Our target is a tetratricopeptide TPR_2 repeat-containing protein from Spirochaeta thermophila: MSSHQEWDFSEIDALLQQGRYEEAIPLLQNILYEEPDHAGALHRLGVAFTESGRQGEAIKTLSFALKKEEKDPDIWEAYGCACYRRGKLEEAKEAFEKAVELFPYHASALRNLGVTLHVMKDFKASYRCLEKSREINPEDYLTLFALSNVCIHLKDFDQAREVLYQLLQLDIPEEIRKQAEITLLNVELYSKHP

We start from this 79-residue minibinder: MTKEQIEEMKKLFKDLIKEAEKTADPEDVELLKEGFDEFARLKEESEGASEIPEDLKEIAKRVADKLQEVALRGMVKKN

Predicted starting complex, target first:
């Protein structure tokens, strides 16, 4: 039975925040070599696998983490993301729902649930999740972009435009800015009956 | 759409396709290229007409749906 061992995750967390997933993976694997069931390391490794395109490994890692920490909303969210990236939409939805059940103000889980519901064509449920996510974290540009798209499907073009203007006022990656600008032009096409 | 808006949109599409090619999801790149081609055809067929034909309106809606679908696939991410 292993004794408690304190691990400093600050370097790993900085790498993950910078999107340097390939550099974080071997560091996490070294921790798990010493403590194979460390839930915090499993969670972080699952995220790194998901974001680096290794969804099968992510699902396996996060399933094991959930056996250790079944009431951790952040691990449920990470598991949902891995399922979503693998195309397992129903499993992703259920995982995000569990994360929100465990922590109702989990802004990113609400965003991810809303996007999953949108892809599943449940636009009204998607809107409710995304609007709640925006209320909790109004500067999450991923929430704002997703909300604008569901508004377009619901034909609320005035709100879609307002949300896109809010998004464009934020300091956002150039790729996201270009997508938002294209979406604004598409709102003009949808809102006019030429 | 004015000619200026159409030209702006063409530039934005070309930039988006260029960036998408770097991320190496060929299905998403193909969808974006199809959307651009359909948008460009819609504008060309509507120019000089008093009303846009109904089949072109349907193509425009399908293009917009495809663009939204591509953009949404990347929005499920960690915090």

The site is mostly helical. The binder's first helix lies against the target's Lys178, Ile182 and Leu185, while its third runs past Tyr190, Asn149 and Phe145. The binder's tail then sets Val76 into a pocket lined by the target's Cys81, Tyr84, Phe96, Asn112 and Val115. Residues numbered above 79 always belong to the target, and I'll flag its lower-numbered ones.

Every structure and binding outcome here is computed, and none has been measured. We compare each mutant with the incumbent, the best design so far.

## Mutant 1

The binder with Phe13→Glu should bind less avidly than the incumbent, our starting design. Phe13, in the first helix, only grazes the target's Ile182, yet with glutamate the complex has no reliable predicted arrangement. Perhaps the ring supports the binder's own fold, or a charge is unwelcome beside that hydrophobic surface.

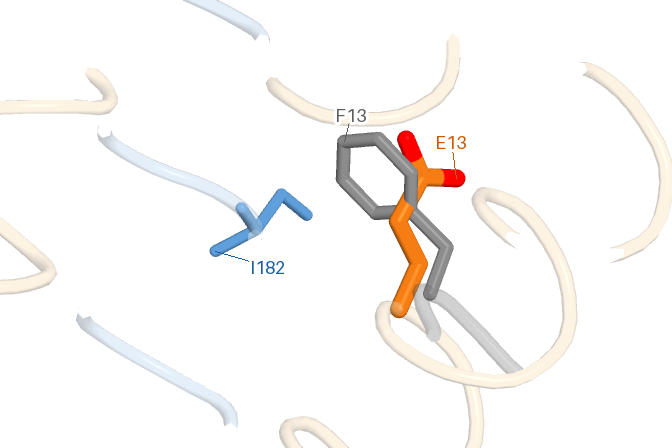
Phe13→Glu near Ile182, with the old side chain gray, the new one orange and target residues blue. Here and below, any dashes link polar atoms that lie close in one sampled model; the text goes by what most predictions agree on, which may be fewer bonds.

## Mutant 2

For Val76→Gly, we'd expect weaker binding than the incumbent's. Valine fills the target's pocket while its backbone hydrogen-bonds to Arg85. Glycine leaves no side chain to bury and makes the tail more flexible, which may be why no convincing docked structure emerges.

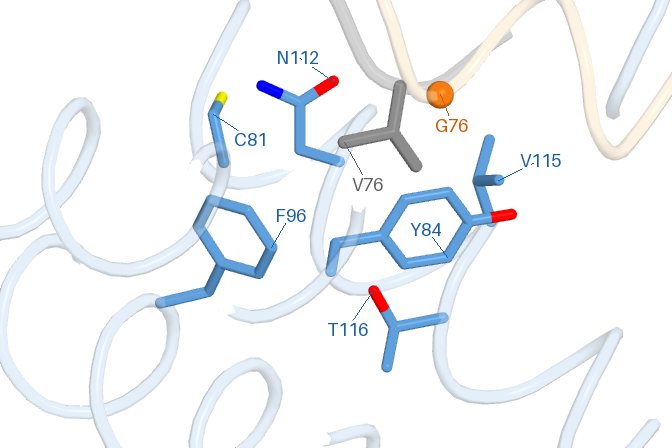
Val76→Gly with the target's Cys81, Tyr84, Phe96, Asn112 and Val115.

## Mutant 3

Assessed for binding, the mutant with Met1→Asn and Val76→Glu is predicted to be weaker than the incumbent. Again, its placement is uncertain. Met1 had no consistent target contact to lose, so suspicion falls on putting a carboxylate into valine's largely hydrophobic pocket, though the pairing prevents a firm attribution.

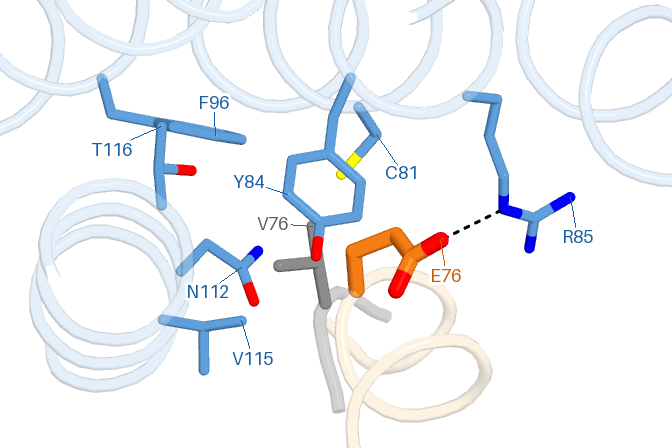
Val76→Glu with the target's Cys81, Tyr84, Arg85, Phe96 and Val115.

## Mutant 4

The form with Glu19→Leu and Asp65→Ser is predicted to grip the target more tightly, and becomes the incumbent. In the first helix, Leu19 brushes Lys178, as glutamate did, and also Ile182. In the third, Ser65 hydrogen-bonds to Asn186 where aspartate bonded to Tyr190, and the binder's Gln68 gains a bond to Asn186 too. The tail gives up a little contact. A small neutral hydroxyl may suit this polar patch, but either replacement could be responsible.

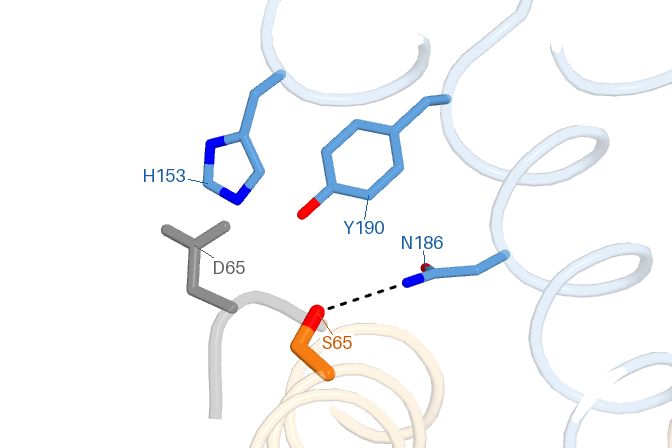
Asp65→Ser with the target's His153, Asn186 and Tyr190.

## Mutant 5

The binder with Leu19→Ile should bind far more avidly than the incumbent, and takes its place. Leucine merely skimmed the target, whereas isoleucine rests against Glu175. Further along, the binder's Met1 now meets Leu185 and Leu189, and Gln5 meets Leu185. Residues 12 and 13 leave Leu185, and Ser65 loses its Asn186 bond. Since only side-chain branching changes, I infer that the gain comes from reseating the first helix.

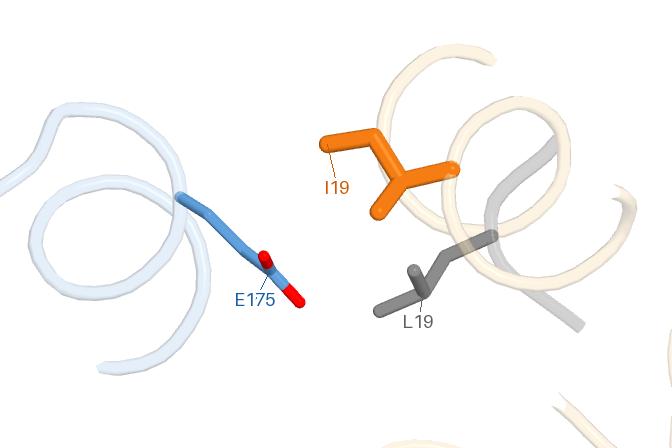
Leu19→Ile beside the target's Glu175, with the old binder laid onto the new pose.

## Mutant 6

For Ala71→Val with Val76→Asn, we'd expect much weaker binding than the incumbent's. Val71, in the third helix, keeps alanine's contacts with Phe145 and Gln179. Asn76 adds a hydrogen bond to Arg85, but of the pocket packing only Cys81 remains. The binder's Met9 also slips off Ile182 and Leu189. A polar bond seems poor compensation for an underfilled pocket, although added bulk at 71 may contribute.

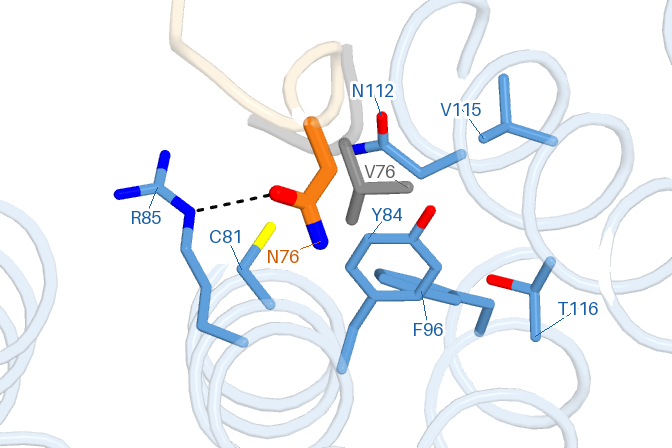
Val76→Asn with the target's Cys81, Tyr84, Arg85, Phe96 and Val115.

## Mutant 7

With Met1→Ile and Lys78→Arg, the computed assessment is far weaker binding than the incumbent's. In the tail, Arg78 settles against the target's Val47, Glu77 and Ala78, where lysine made only glancing contacts. But Ile1 abandons methionine's hold on Leu185, Glu188 and Leu189, and the binder's Gln5 and Met9 lose packing too. The shorter, branched residue plausibly lets this end lift away, though arginine's effect isn't separated.

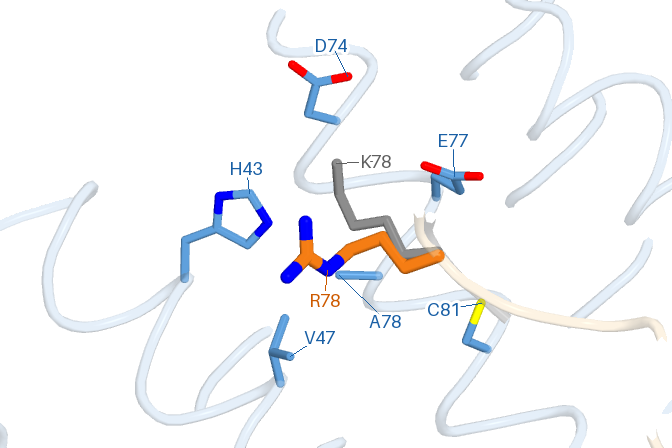
Lys78→Arg with the target's His43, Val47, Glu77 and Ala78.

## Mutant 8

The form with Ala71→Glu and Val76→Ile is predicted to grip far less tightly than the incumbent. Ile76 keeps the pocket contacts except Phe96. Glu71 still touches Phe145 and Gln179, but brings a charge where a methyl group sat. Meanwhile the binder's Met1 and Gln5 come off Leu185, and Asp15 approaches the like-charged Glu181. Glutamate looks the more disruptive replacement, but this pair alone cannot show that.

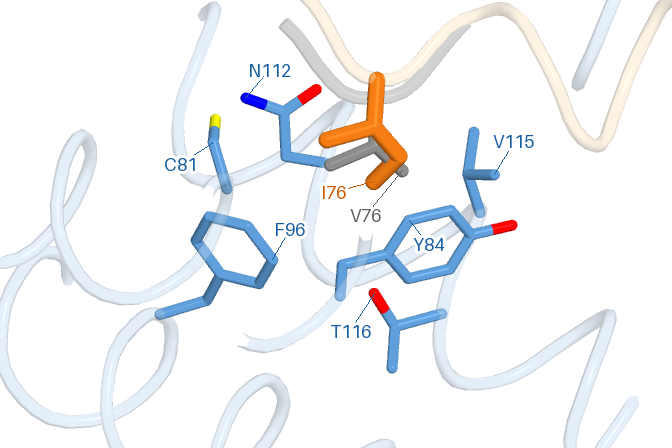
Val76→Ile with the target's Cys81, Tyr84, Phe96, Asn112 and Val115.

## Mutant 9

The binder with Gly74→Gln should bind about as avidly as the incumbent, which stays. Neither residue makes lasting contact with the target from this spot late in the third helix, so the added side chain apparently has room but nothing to hold.

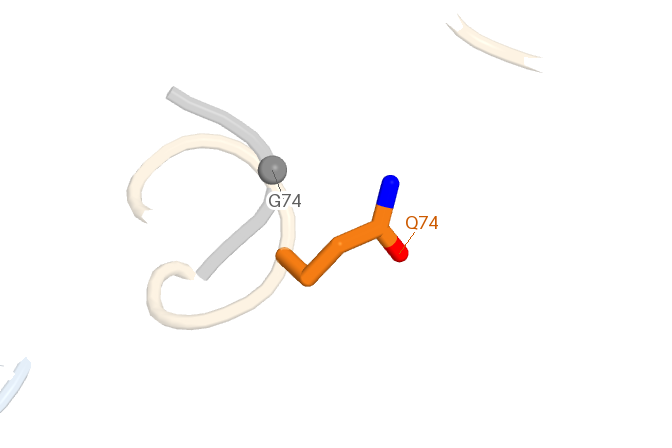
Gly74→Gln, with no target residue close enough to be drawn.

## Mutant 10

For Glu8→Lys with Lys57→Leu, we'd expect stronger binding, and this mutant becomes the incumbent. Glu8 sat near the target's acidic Glu181, and Lys57 near its basic Lys192. Both like-charge pairings disappear. Lys8 still lies against Leu185, while Leu57, in the third helix, keeps Leu189 and adds His193.

The binder's Gln5 gains a hydrogen bond to Glu188, and Lys61 one to the His193 backbone, though Gln68 loses its bond to Thr183. Relief of repulsion is a reasonable explanation, but we can't divide the credit.

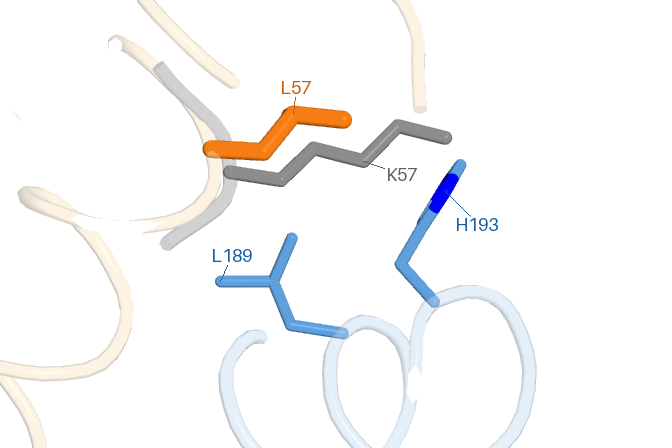
Lys57→Leu with the target's Leu189 and His193.

## Mutant 11

Assessed for binding, the mutant with Ser65→Asn and Lys77→Arg is predicted to match the incumbent, so we keep neither replacement. In the incumbent, Ser65 hydrogen-bonds to both Asn186 and Tyr190, and asparagine does likewise. Arg77 preserves the tail's backbone bonds to Arg111 and Asn112. Extra packing on Tyr190 and Leu142 brings no evident benefit.

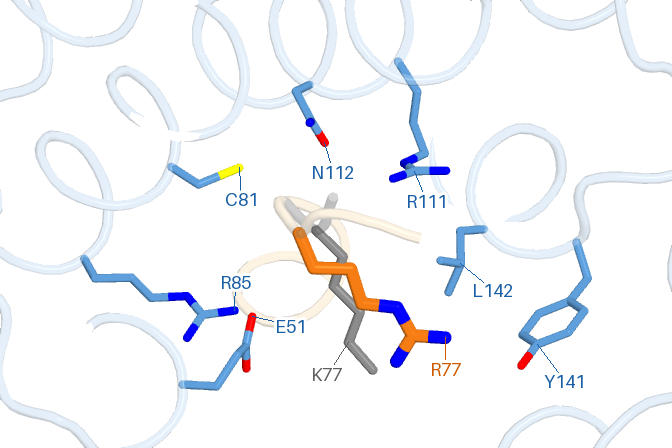
Lys77→Arg with the target's Arg111, Asn112 and Leu142.

## Mutant 12

The form with Met1→Ala and Ala60→Asp is predicted to grip much less tightly than the incumbent. Methionine covered Leu185 and Leu189, but alanine scarcely reaches Leu189 and His193. In the third helix, Asp60 bonds to Tyr190 where alanine just grazed Leu189. The binder's Met9 and Lys61 lose Leu189, and Gln5 loses its Glu188 bond. Uncovering that leucine and placing a charge nearby could both be costly.

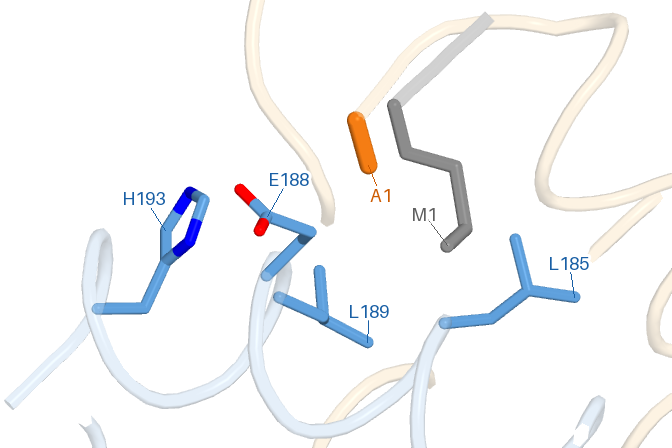
Met1→Ala with the target's Leu185, Glu188, Leu189 and His193.

## Mutant 13

The binder with Lys8→Tyr and Leu57→Tyr should bind about as avidly as the incumbent, which we retain. Tyr8 trades packing on Leu185 for a hydrogen bond to Glu181, and Tyr57 covers Leu189 and His193 as leucine did. Neither restores a like-charge pairing, which fits the idea that removing repulsion matters more than the exact residues chosen.

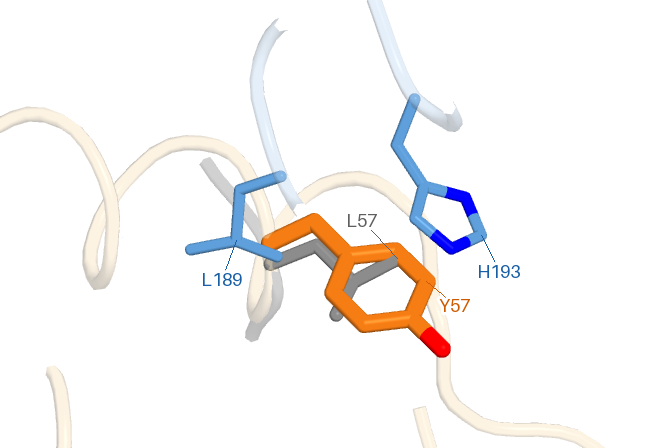
Leu57→Tyr with the target's Leu189 and His193.

## Mutant 14

For Met75→Ser with Val76→Ile, we'd expect binding on par with the incumbent's, so nothing is carried forward. Serine gives up methionine's packing on Leu142 and Phe145 and its backbone bond to Arg111, with surprisingly little consequence. Ile76 again keeps the pocket contacts except Phe96. Its acceptance here points toward Glu71 as the trouble in mutant 8, although the backgrounds differ.

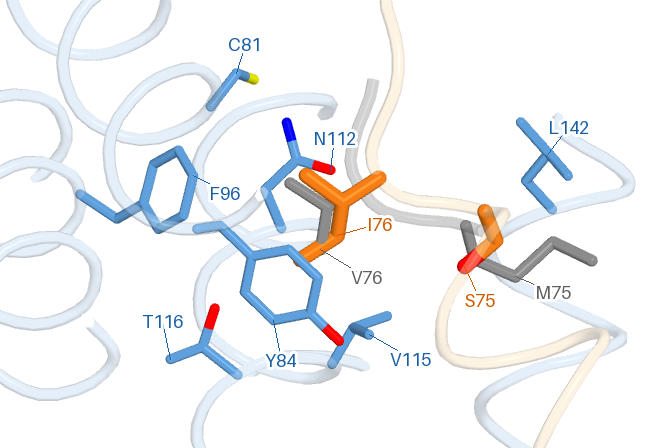
Val76→Ile and Met75→Ser with the target's Cys81, Tyr84, Phe96, Val115 and Leu142.

## Mutant 15

With Arg73→Lys and Lys77→Gln, the computed assessment is binding about as strong as the incumbent's, and the incumbent stays. Residue 73, late in the third helix, still bonds to Tyr84, and residue 77 to Arg111 and Asn112, adding contact with Leu142. These bonds use the binder's backbone, which probably explains why the side chains can vary, even losing the charge at 77.

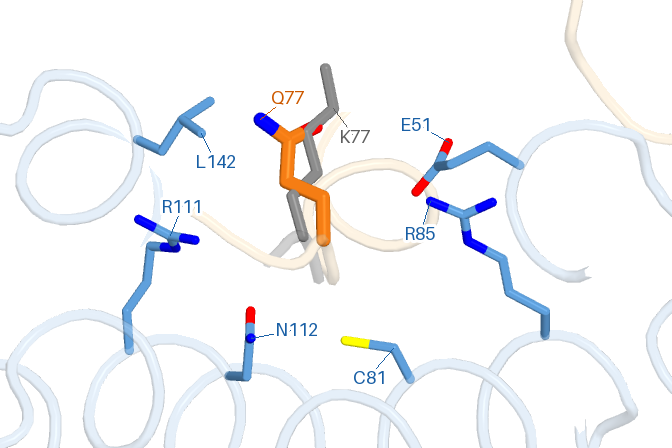
Lys77→Gln with the target's Arg111, Asn112 and Leu142.

## Mutant 16

The form with Gln5→Tyr and Leu16→Gln is predicted to grip far less tightly than the incumbent. Tyr5 spreads over Leu185, Glu188, Leu189 and Lys192 but forfeits the Glu188 hydrogen bond. Gln16 keeps Ile182 while losing leucine's contacts with Lys178 and Gln179. The binder's Met1, Met9 and Phe13 shed contacts as well. The first helix appears to loosen, whether through bulk at 5, polarity at 16 or both.

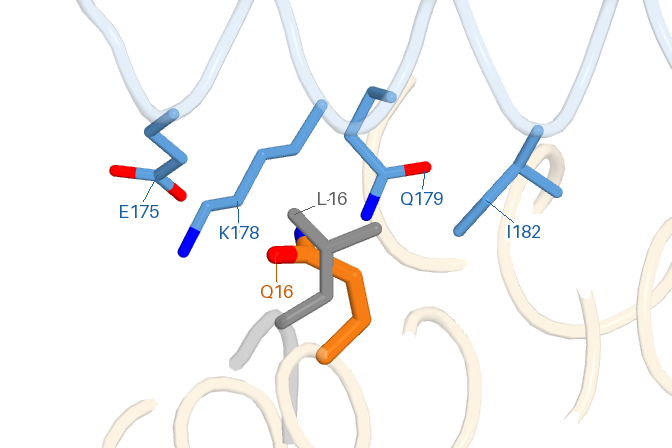
Leu16→Gln with the target's Glu175, Lys178, Gln179 and Ile182.

## Mutant 17

The binder with Asp15→Glu should bind about as avidly as the incumbent, so aspartate stays. From the first helix, either acid lies against the target's Lys178 and forms a salt bridge with it. Lysine's flexibility presumably accommodates the extra methylene.

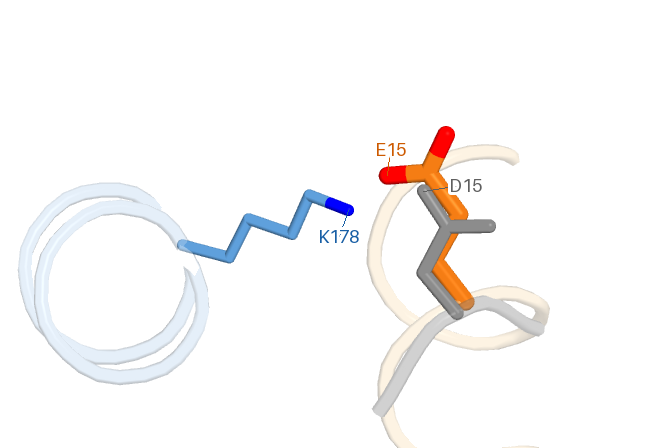
Asp15→Glu with the target's Lys178.

## Mutant 18

For Met1→Phe, we'd expect binding on par with the incumbent's, and we keep methionine. The ring covers Leu185 and Leu189 and also reaches Glu188, while the binder's Lys61 loses packing on His193. Another large hydrophobic residue seems able to do methionine's job.

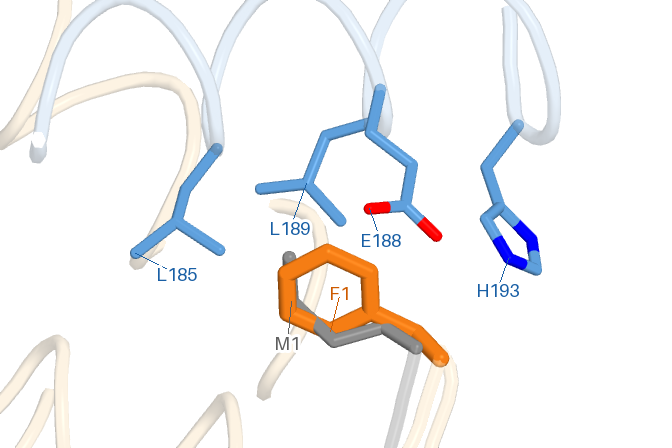
Met1→Phe with the target's Leu185, Glu188, Leu189 and His193.

## What this target wants

The best design overall is mutant 10: MTKEQIEKMKKLFKDLIKIAEKTADPEDVELLKEGFDEFARLKEESEGASEIPEDLLEIAKRVASKLQEVALRGMVKKN

It carries Glu8→Lys, Glu19→Ile, Lys57→Leu and Asp65→Ser. Its interface is modelled with confidence, and it is predicted to bind far more strongly than the starting design.

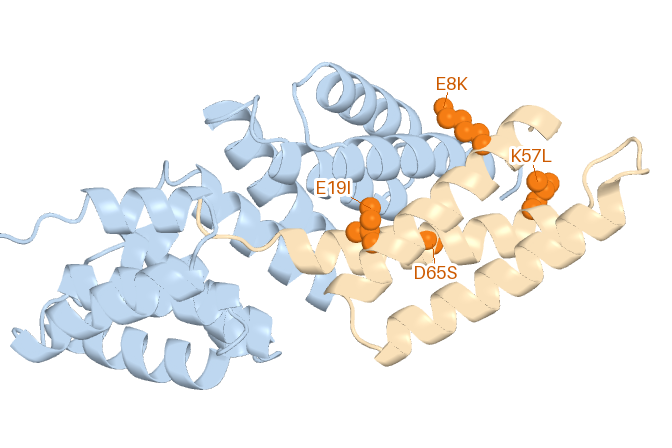
The whole final complex, with the target pale blue, the binder pale orange and side chains that differ from the start as orange spheres.

The predictions favor a hydrophobic first helix along the target's stretch from Glu175 to Leu189. That means methionine or phenylalanine at binder position 1, with Met9, Leu12, Phe13 and Leu16 retained. Isoleucine at 19 gives the clearest gain from a single replacement. Around these, either acid at 15 pairs with Lys178, and Gln5 bonds to Glu188.

On the third helix, they favor leucine or tyrosine at 57, and serine or asparagine at 65 beside Gln68, offering neutral hydrogen-bonding groups to Asn186. Alanine remains the safest choice at 71. In the tail, the pocket takes valine or isoleucine at 76, while the backbone does the bonding at 73 and 77, leaving some freedom in those side chains.

The predictions argue against glycine or polar residues at 76 and glutamate at 13. With less certainty, because these replacements came in pairs, they also discourage shorter side chains at 1, a polar residue at 16, acids at 60 or 71, and like charges facing the target's Glu181 and Lys192.